Interviewer: Which surface does the binder cover on this target, a low molecular weight phosphatase family protein from Pseudovibrio?

The target sequence: MQATNLLFVCQTNAFLSLLAEAYCNSIAGPEIRAFSAGPAPASAISKSAKKILFEQGLSEAGLEPKSWDIFALPHAPQPDFLVTLQITNEILLQPNWQVAPKVVHWQLNLNQFDGGSKMTKANATKLFNYISATIDRSLAAGFFSNYMARPPFDLKNIA

The starting minibinder: QPPRSFSGLTIEELRKHKKILEEFLKRYEKGKKLSYYGETFLEWLKKMKAELVDALRKKEKEAQ

Backbone model:
């Protein structure tokens, strides 16, 4: 049995995309496998991400920032979906994938960088609640299923 | 398009990716009890590195 591979991406792979990987794998069935990466990986997982993982009972083992170039190499797990968690210029500089994934852009409803604000615990919690709820809804709807019928009014623009 | 292999990369590209994989594997393997997901990802990374190193060795021999 081969899982559908999701690659969650943010710029540094130090907070939101690592949390998405951890959460998605904690609740998905065997048909979904989540990974995470970024174009400019940090040297370590953020302290805010560690605090959220601890509070949520999720292990941080194996949650390391990594370059998305790794997933474009031969023999890498091949992403079926590239799920971007922030909308910026990273789409223009994608790696040369072996097989192009379906691109999904998840817009954040929160203004995560309101005027240069530092990451507070409250903001970190809000971002986690947003991403976990979005993952819950997407899995429940069968959004990533190979058998999912095309919704009449959704998902027209996978680039 | 057929899948690309490591043999299609230049020596310079292979050395760059080797460094990236080795540095990441160092952090990933170090002192951690991994979940099923972590262990299976580690297996893929090790296979990728082995194939890359083999391809690099072959190209370096050809350049002699």
């Amino acid at each position: 049995m081969q899982a559908t591979n999701l690659l969650f991406v943010c710029q540094t792979n130090a907070f939101l995309s690592l949390l998405a990987e951890a959460y998605c794998n904690s609740i998905a069935g065997p048909e979904i496998r989540a990974f995470s990466a970024g174009p400019a990986p940090a040297s370590a997982i953020s302290k805010s991400a560690k605090k959220i993982l601890f509070e949520q009972g999720l292990s941080e083992a194996g949650l390391e920032p990594k370059s998305w170039d790794i997933f474009a190499l031969p023999h890498a797990p091949q992403p079926d979906f590239l799920v971007t968690l922030q909308i910026t210029n990273e789409i223009l500089l994608q790696p040369n994938w072996q097989v192009a994934p379906k691109v999904v852009h998840w817009q954040l409803n929160l203004n995560q960088f309101d005027g240069g604000s530092k990451m507070t615990k409250a903001n970190a919690t809000k971002l986690f609640n947003y991403i976990s709820a979005t993952i819950d809804r997407s899995l429940a709807a069968g959004f990533f299923s190979n058998y999912m019928a095309r919704p009449p009014f959704d998902l027209k623009n996978i680039a | 398009q057929p899948p690309r292999s490591f043999s299609g990369l230049t020596i310079e590209e292979l050395r760059k990716h080797k460094k990236i994989l080795e540095e990441f594997l160092k952090r990933y393997e170090k002192g951690k009890k991994l979940s099923y997901y972590g262990e299976t990802f580690l297996e893929w990374l090790k296979k990728m590195k082995a194939e890359l190193v083999d391809a690099l060795r072959k190209k370096e021999k050809e350049a002699q």

Designer: It covers a largely loop-built face, running from target A61 to P77 and taking in the strand residues R33 and F35. Two binder helices lie across it, and the N-terminal tail reaches target N96 to Q98. Every structure here is computed, as is every effect on binding; nothing is measured.

Interviewer: After R27→G/G31→Y/G38→Q, does binding go down?

Designer: Yes, it is predicted to fall. In the binder's first helix, R27 gives up its salt bridge to target E64 and its hydrogen bond to the P65 backbone. The new Y31 lies against target A61, G62 and E64, and Q38 bonds to the A61 backbone, but these gains apparently fail to cover the losses. The starting design remains the running best.

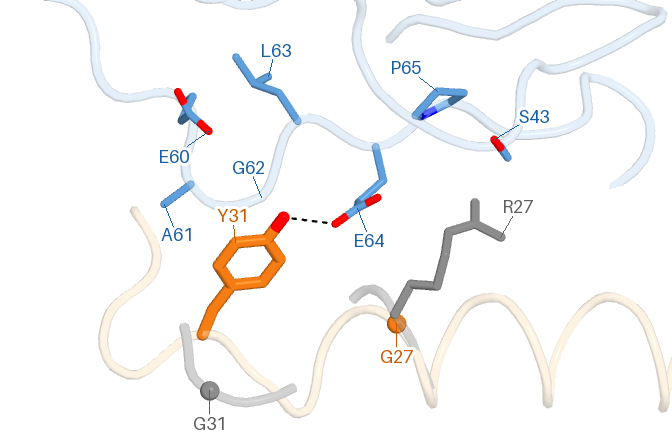
G31→Y and R27→G near target A61, G62, E64 and P65, with old side chains gray, new ones orange and target residues blue. Throughout, dashed lines are the polar contacts of just the one model drawn; the description keeps to bonds found in a majority of the models.

Interviewer: What does L34→A/F41→Q/L45→W do to recognition of the target?

Designer: Predicted recognition suffers badly, with no reliable placement of the binder. F41, in the binder's second helix, normally sits among target F35, K66, F71 and P77, a mostly nonpolar site that probably suits glutamine poorly. Shrinking L34 beside target A61 and enlarging L45 near target I70 may also contribute.

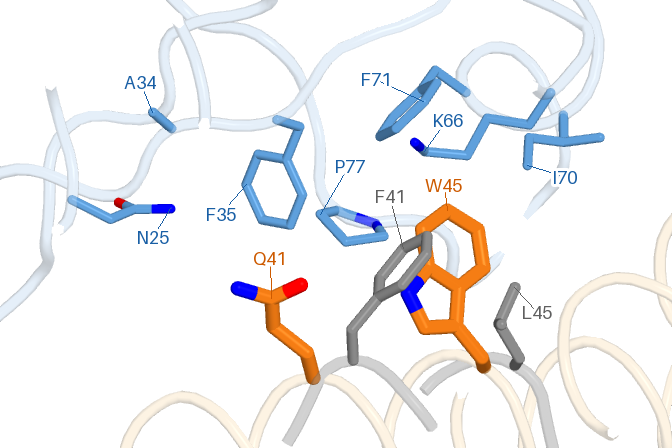
F41→Q and L45→W near target F35, K66, I70, F71 and P77.

Interviewer: Does R4→K/H17→N/G38→Q favour binding or disfavour it?

Designer: The prediction favours it, making this the running best. Binder Q38 adds a hydrogen bond to the target's A61 backbone, while N17 meets target L73 as histidine does. In the tail, K4 loses arginine's bonds to target N96, W97 and Q98, but binder P2 settles against N96. Binder K16 also pairs with target D69. No single edit can take the credit.

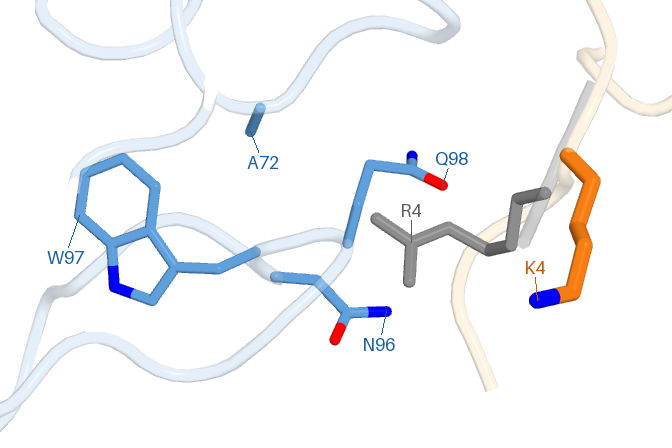
R4→K near target N96, W97 and Q98.

Interviewer: With N17→Y/Q38→T/W44→F, does binding drop?

Designer: Yes, sharply in the prediction, which finds no convincing complex. Threonine may be too short to keep binder Q38's bond to target A61. Tyrosine adds bulk beside target L73, and phenylalanine offers target R33 and P77 a smaller ring. Which matters most is unclear.

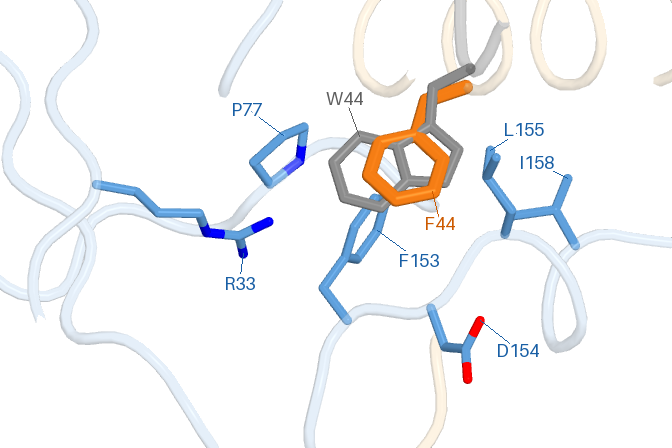
W44→F near target R33 and P77.

Interviewer: How does L9→Y/E23→R/R27→K affect recognition?

Designer: Modelled recognition improves, and this becomes the running best. Binder Y9 reaches target P74, where leucine has no steady contact. K27 trades arginine's salt bridge for a hydrogen bond to the target's S43 backbone, while staying against E64. Binder R23 grazes target P41 to S43. The wider footprint may explain the gain.

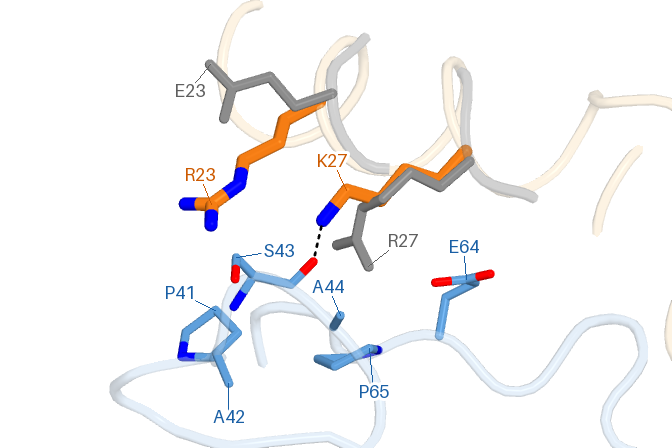
R27→K and E23→R near target P41, A42, S43 and E64.

Interviewer: Is Q1→G/I20→L/G31→Y favourable or unfavourable?

Designer: Neither, the prediction suggests, so the running best stands. Binder L20 covers target D69 and I70 just as isoleucine does, and G1 only brushes target N96. Binder Y31 again lines the loop around target E64 and hydrogen-bonds to that residue. The contacts don't explain why this brings no net gain.

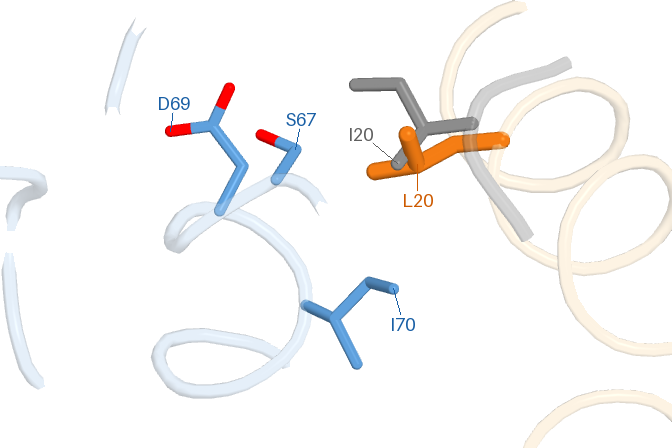
I20→L near target S67, D69 and I70.

Interviewer: Does binding weaken after S5→W/W44→E/E51→Y?

Designer: Yes, predicted binding falls a long way. Binder W5 gains contact with target P74 and H75, but E44 gives up tryptophan's hold on target R33 and P77, and Y51 loses glutamate's hydrogen bond to target H75. Binder P2 also leaves target N96 to Q98, so the damage may extend to the tail.

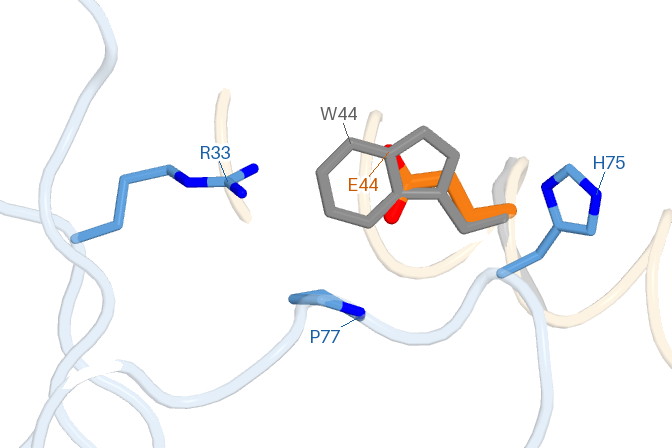
W44→E near target R33, H75 and P77.

Interviewer: What happens to recognition with P3→S/F24→Y/K32→R?

Designer: It is predicted to suffer greatly. Binder S3 keeps the backbone bond to target Q98, and position 32 has little contact to lose. Y24's hydroxyl bonds to the target's S67 backbone, but its ring leaves E64. Binder F6 and I20 also lose target L73 and I70, respectively. The new bond may come at the cost of a snug fit.

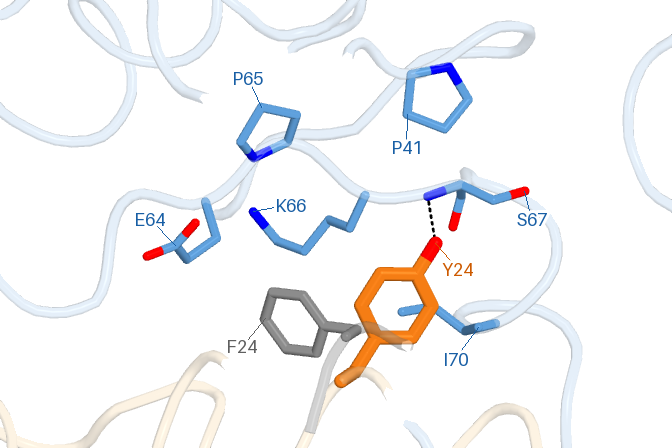
F24→Y near target E64, K66, S67 and I70.

Interviewer: Does S5→L/L21→M/R23→S help binding or hinder it?

Designer: It hinders it severely in the model, leaving no trustworthy arrangement. Binder L21 normally rests on target I70 and L73, which flexible methionine may fit less well. Serine probably cannot reach target P41 to S43 as R23 does, and binder position 5 only skims target P74. The cause remains uncertain.

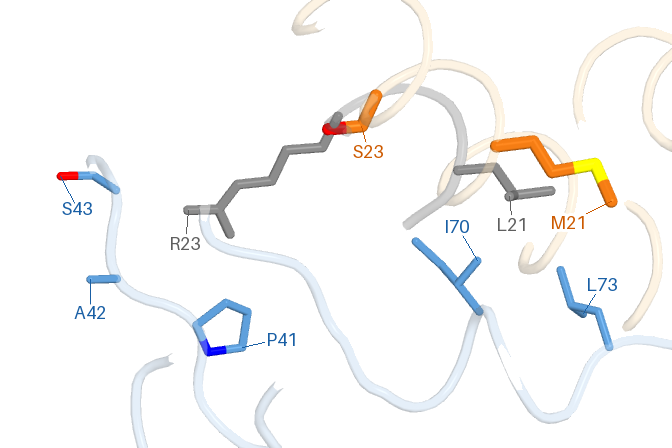
L21→M and R23→S near target P41, A42, S43, I70 and L73.

Interviewer: After K16→Y/G31→Y/W44→T, is binding lower?

Designer: No, it is predicted to rise, and all three edits enter the running best. Binder Y16 lies against target D69 and hydrogen-bonds to it, while Y31 does likewise with target E64 and covers A61 and G62. Tyrosine suits such acidic sites, offering a broad ring and a hydroxyl donor. Binder T44 makes only light contact, so the large tryptophan appears dispensable here.

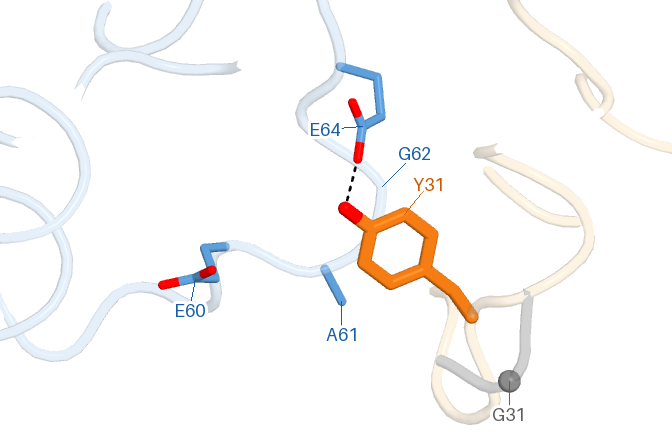
G31→Y near target A61, G62 and E64.

Interviewer: How is recognition affected by P3→I/K4→I/I20→E?

Designer: Predicted recognition suffers. Binder E20 keeps target S67 but loses D69 and I70, plausibly because an acid suits neither a like charge nor a greasy neighbour. In the binder's tail, I4 changes little, but I3 loses the backbone bond to target Q98, and P2 slips off target N96 and W97.

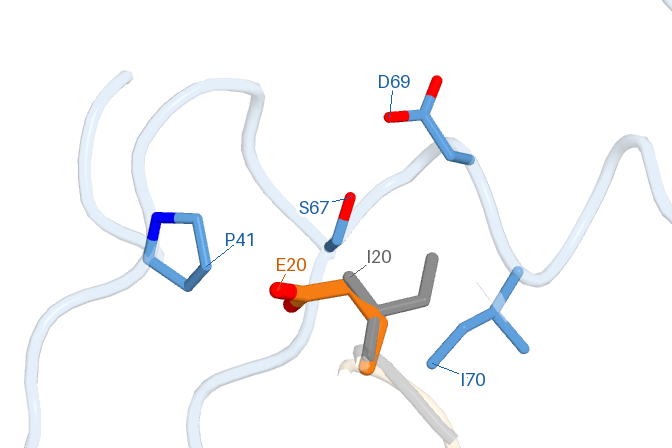
I20→E near target S67, D69 and I70.

Interviewer: Does K27→Y/M48→R/E51→D work for binding or against it?

Designer: Strongly against, by prediction; the binder finds no dependable position. Binder M48 normally nestles against target L73, H75 and A76, where arginine's charge is probably unwelcome. Tyrosine also removes the amine with which binder K27 bonds to target S43. Binder E51 has only faint contact with target H75 to lose.

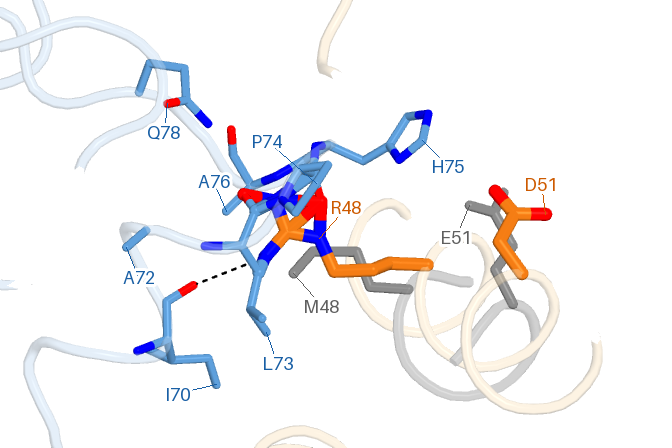
M48→R and E51→D near target L73, H75 and A76.

Interviewer: With Y9→F/Y28→A/Y31→H, does binding go down?

Designer: No, predicted binding stays about level, and the running best is unchanged. Binder F9 keeps target L73 and P74, suggesting that the ring matters more than the hydroxyl. Binder A28 loses target G62, but H31 preserves tyrosine's contacts and adds a bond to the G62 backbone, perhaps compensating.

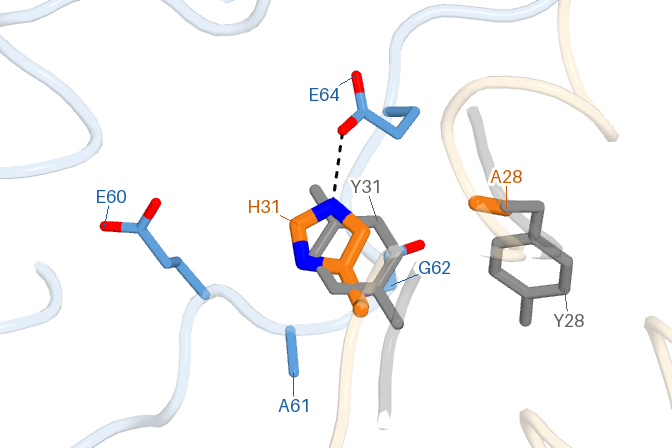
Y31→H and Y28→A near target A61, G62 and E64.

Interviewer: What is the effect of R23→K/Q38→R/L45→E on recognition?

Designer: It suffers heavily in the prediction, with no credible docking. In the running best, binder R23 hydrogen-bonds to the backbone of target P41 and A42, and Q38 to that of target A61. The replacements may not reproduce this geometry, and binder E45 would bring a charge near target I70.

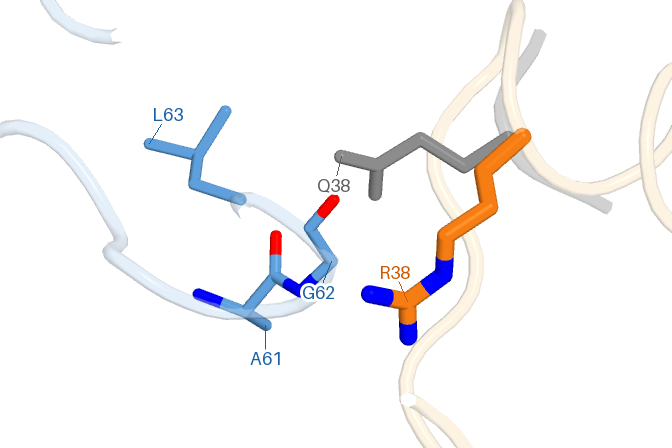
Q38→R near target A61, G62 and L63, with the variant laid onto the earlier design's pose.

Interviewer: Does P2→D/Y16→W/F41→Q favour binding?

Designer: It is expected to disfavour it greatly, as no well-defined complex emerges. Glutamine again replaces the binder ring that meets target F35 and F71. Binder P2's fit against target N96 to Q98 and Y16's hydroxyl bond to target D69 are also at stake, so the blame may be shared.

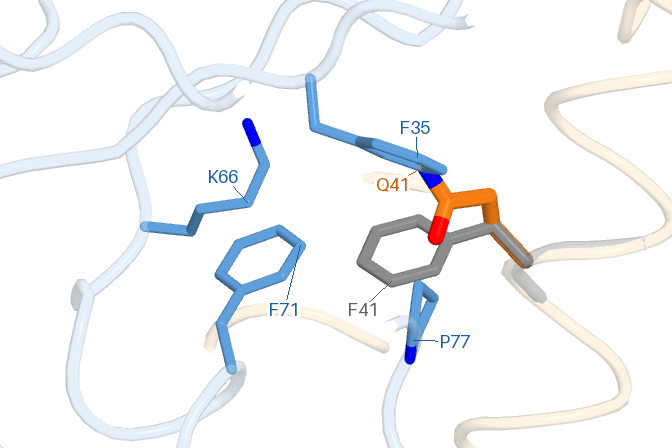
F41→Q near target F35, K66, F71 and P77, with the variant laid onto the earlier design's pose.

Interviewer: Does binding fall after K27→Y/F41→W/T44→Q?

Designer: Yes, modelled binding falls. Binder W41 keeps target F35, F71 and P77 and gains A76, but loses K66. Binder Y27 stays against target E64 without lysine's bond to S43. A new bond from binder Q44 to the target's H75 backbone apparently does not make up the difference.

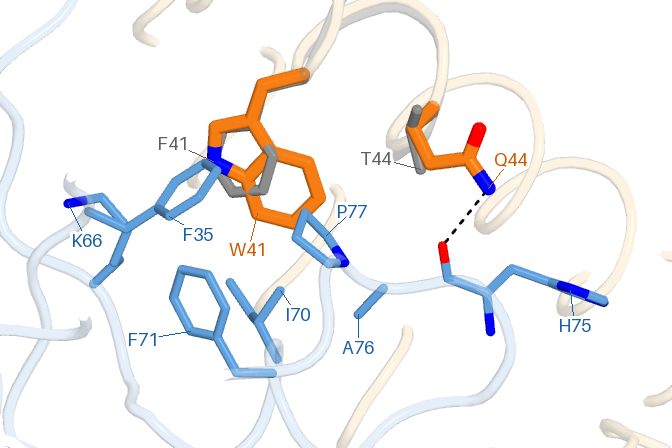
F41→W and T44→Q near target F35, F71, H75, A76 and P77.

Interviewer: How well is the target recognised with L21→M/Y28→F/F41→D?

Designer: Far less well, the prediction says. Binder D41 forms a salt bridge with target R33 but abandons all of phenylalanine's contacts, probably a poor exchange. Binder M21 loses target I70, and Y37 comes away from target N25, while F28 still meets target G62.

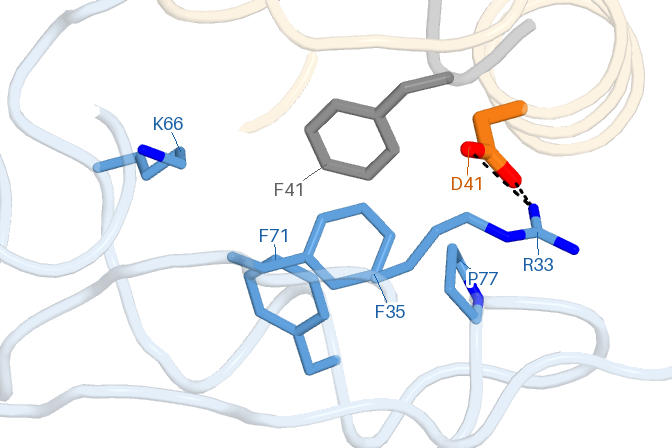
F41→D near target R33, F35, K66, F71 and P77.

Interviewer: Is P2→N/F6→V/F41→Y good or bad for binding?

Designer: Very bad, as computed. Binder Y41 keeps most of phenylalanine's neighbours but loses target K66. Meanwhile the binder's tail loosens: N2 leaves target N96 to Q98, P3 loses its bond to Q98, and the smaller V6 no longer reaches target L73. The tail may matter here as much as the added hydroxyl.

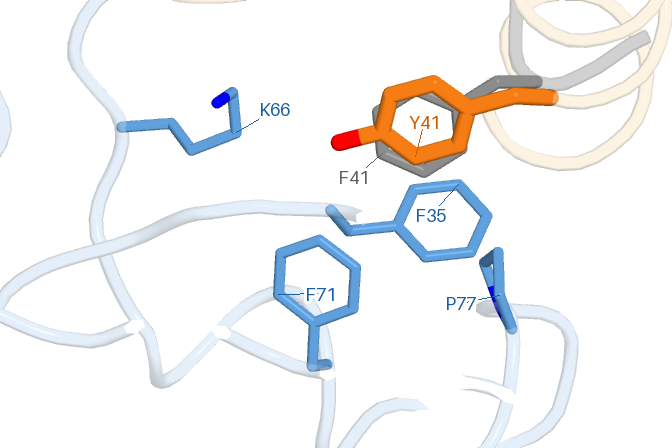
F41→Y near target F35, K66, F71 and P77.

Interviewer: After Y9→F/Y16→E/F41→I, is binding reduced?

Designer: Yes, steeply in the prediction, with no reliable bound structure. Binder F9 is tolerated in an earlier variant, which points to the other edits. Binder E16 would face target D69, acid against acid, and branched I41 may fit between target F35 and F71 less well than a flat ring.

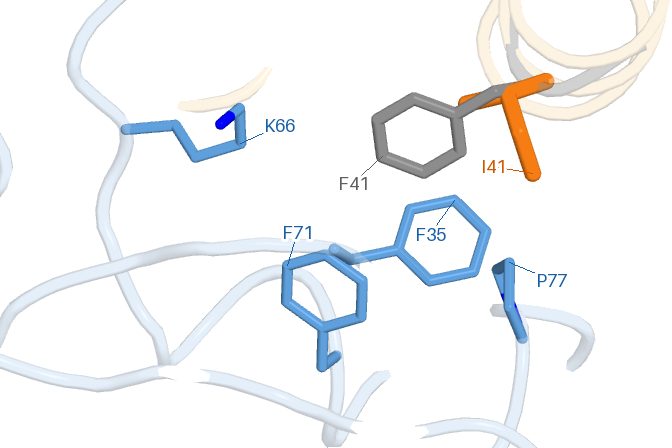
F41→I near target F35, K66, F71 and P77, with the variant laid onto the earlier design's pose.

Interviewer: Which design comes out best overall?

Designer: The one carrying R4→K/H17→N/G38→Q, L9→Y/E23→R/R27→K and K16→Y/G31→Y/W44→T. It is predicted to bind far better than the start, with a confidently modelled interface.

Its sequence: QPPKSFSGYTIEELRYNKKILERFLKKYEKYKKLSYYQETFLETLKKMKAELVDALRKKEKEAQ

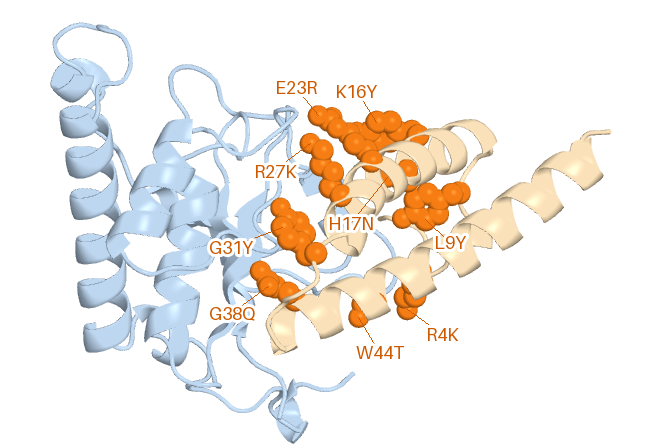
The whole final complex, with the target pale blue, the binder pale orange and side chains that differ from the start as orange spheres.

Interviewer: What does this target want from a binder?

Designer: The predictions favour a nonpolar centre: phenylalanine at binder position 41 against target F35, F71 and P77, M48 against target L73 to A76, and aliphatic residues at binder 20 and 21 over target I70. Every variant replacing F41 fares worse, although each carries other edits too.

Around that centre, they favour binder rings at 6 and 9 on target L73 and P74, F24 against target K66, and hydrogen-bonding rings at binder 16 and 31 facing target D69 and E64. Binder R23, K27 and Q38 offer long polar side chains to the target's loop backbones, Y37 bonds to target E21 and N25, and the tail's P2 and P3 hold the stretch from target N96 to Q98.

They disfavour charges in the nonpolar centre, acids facing target D69 and edits that loosen the tail. A new hydrogen bond or salt bridge seems to offer little when it costs an existing close fit.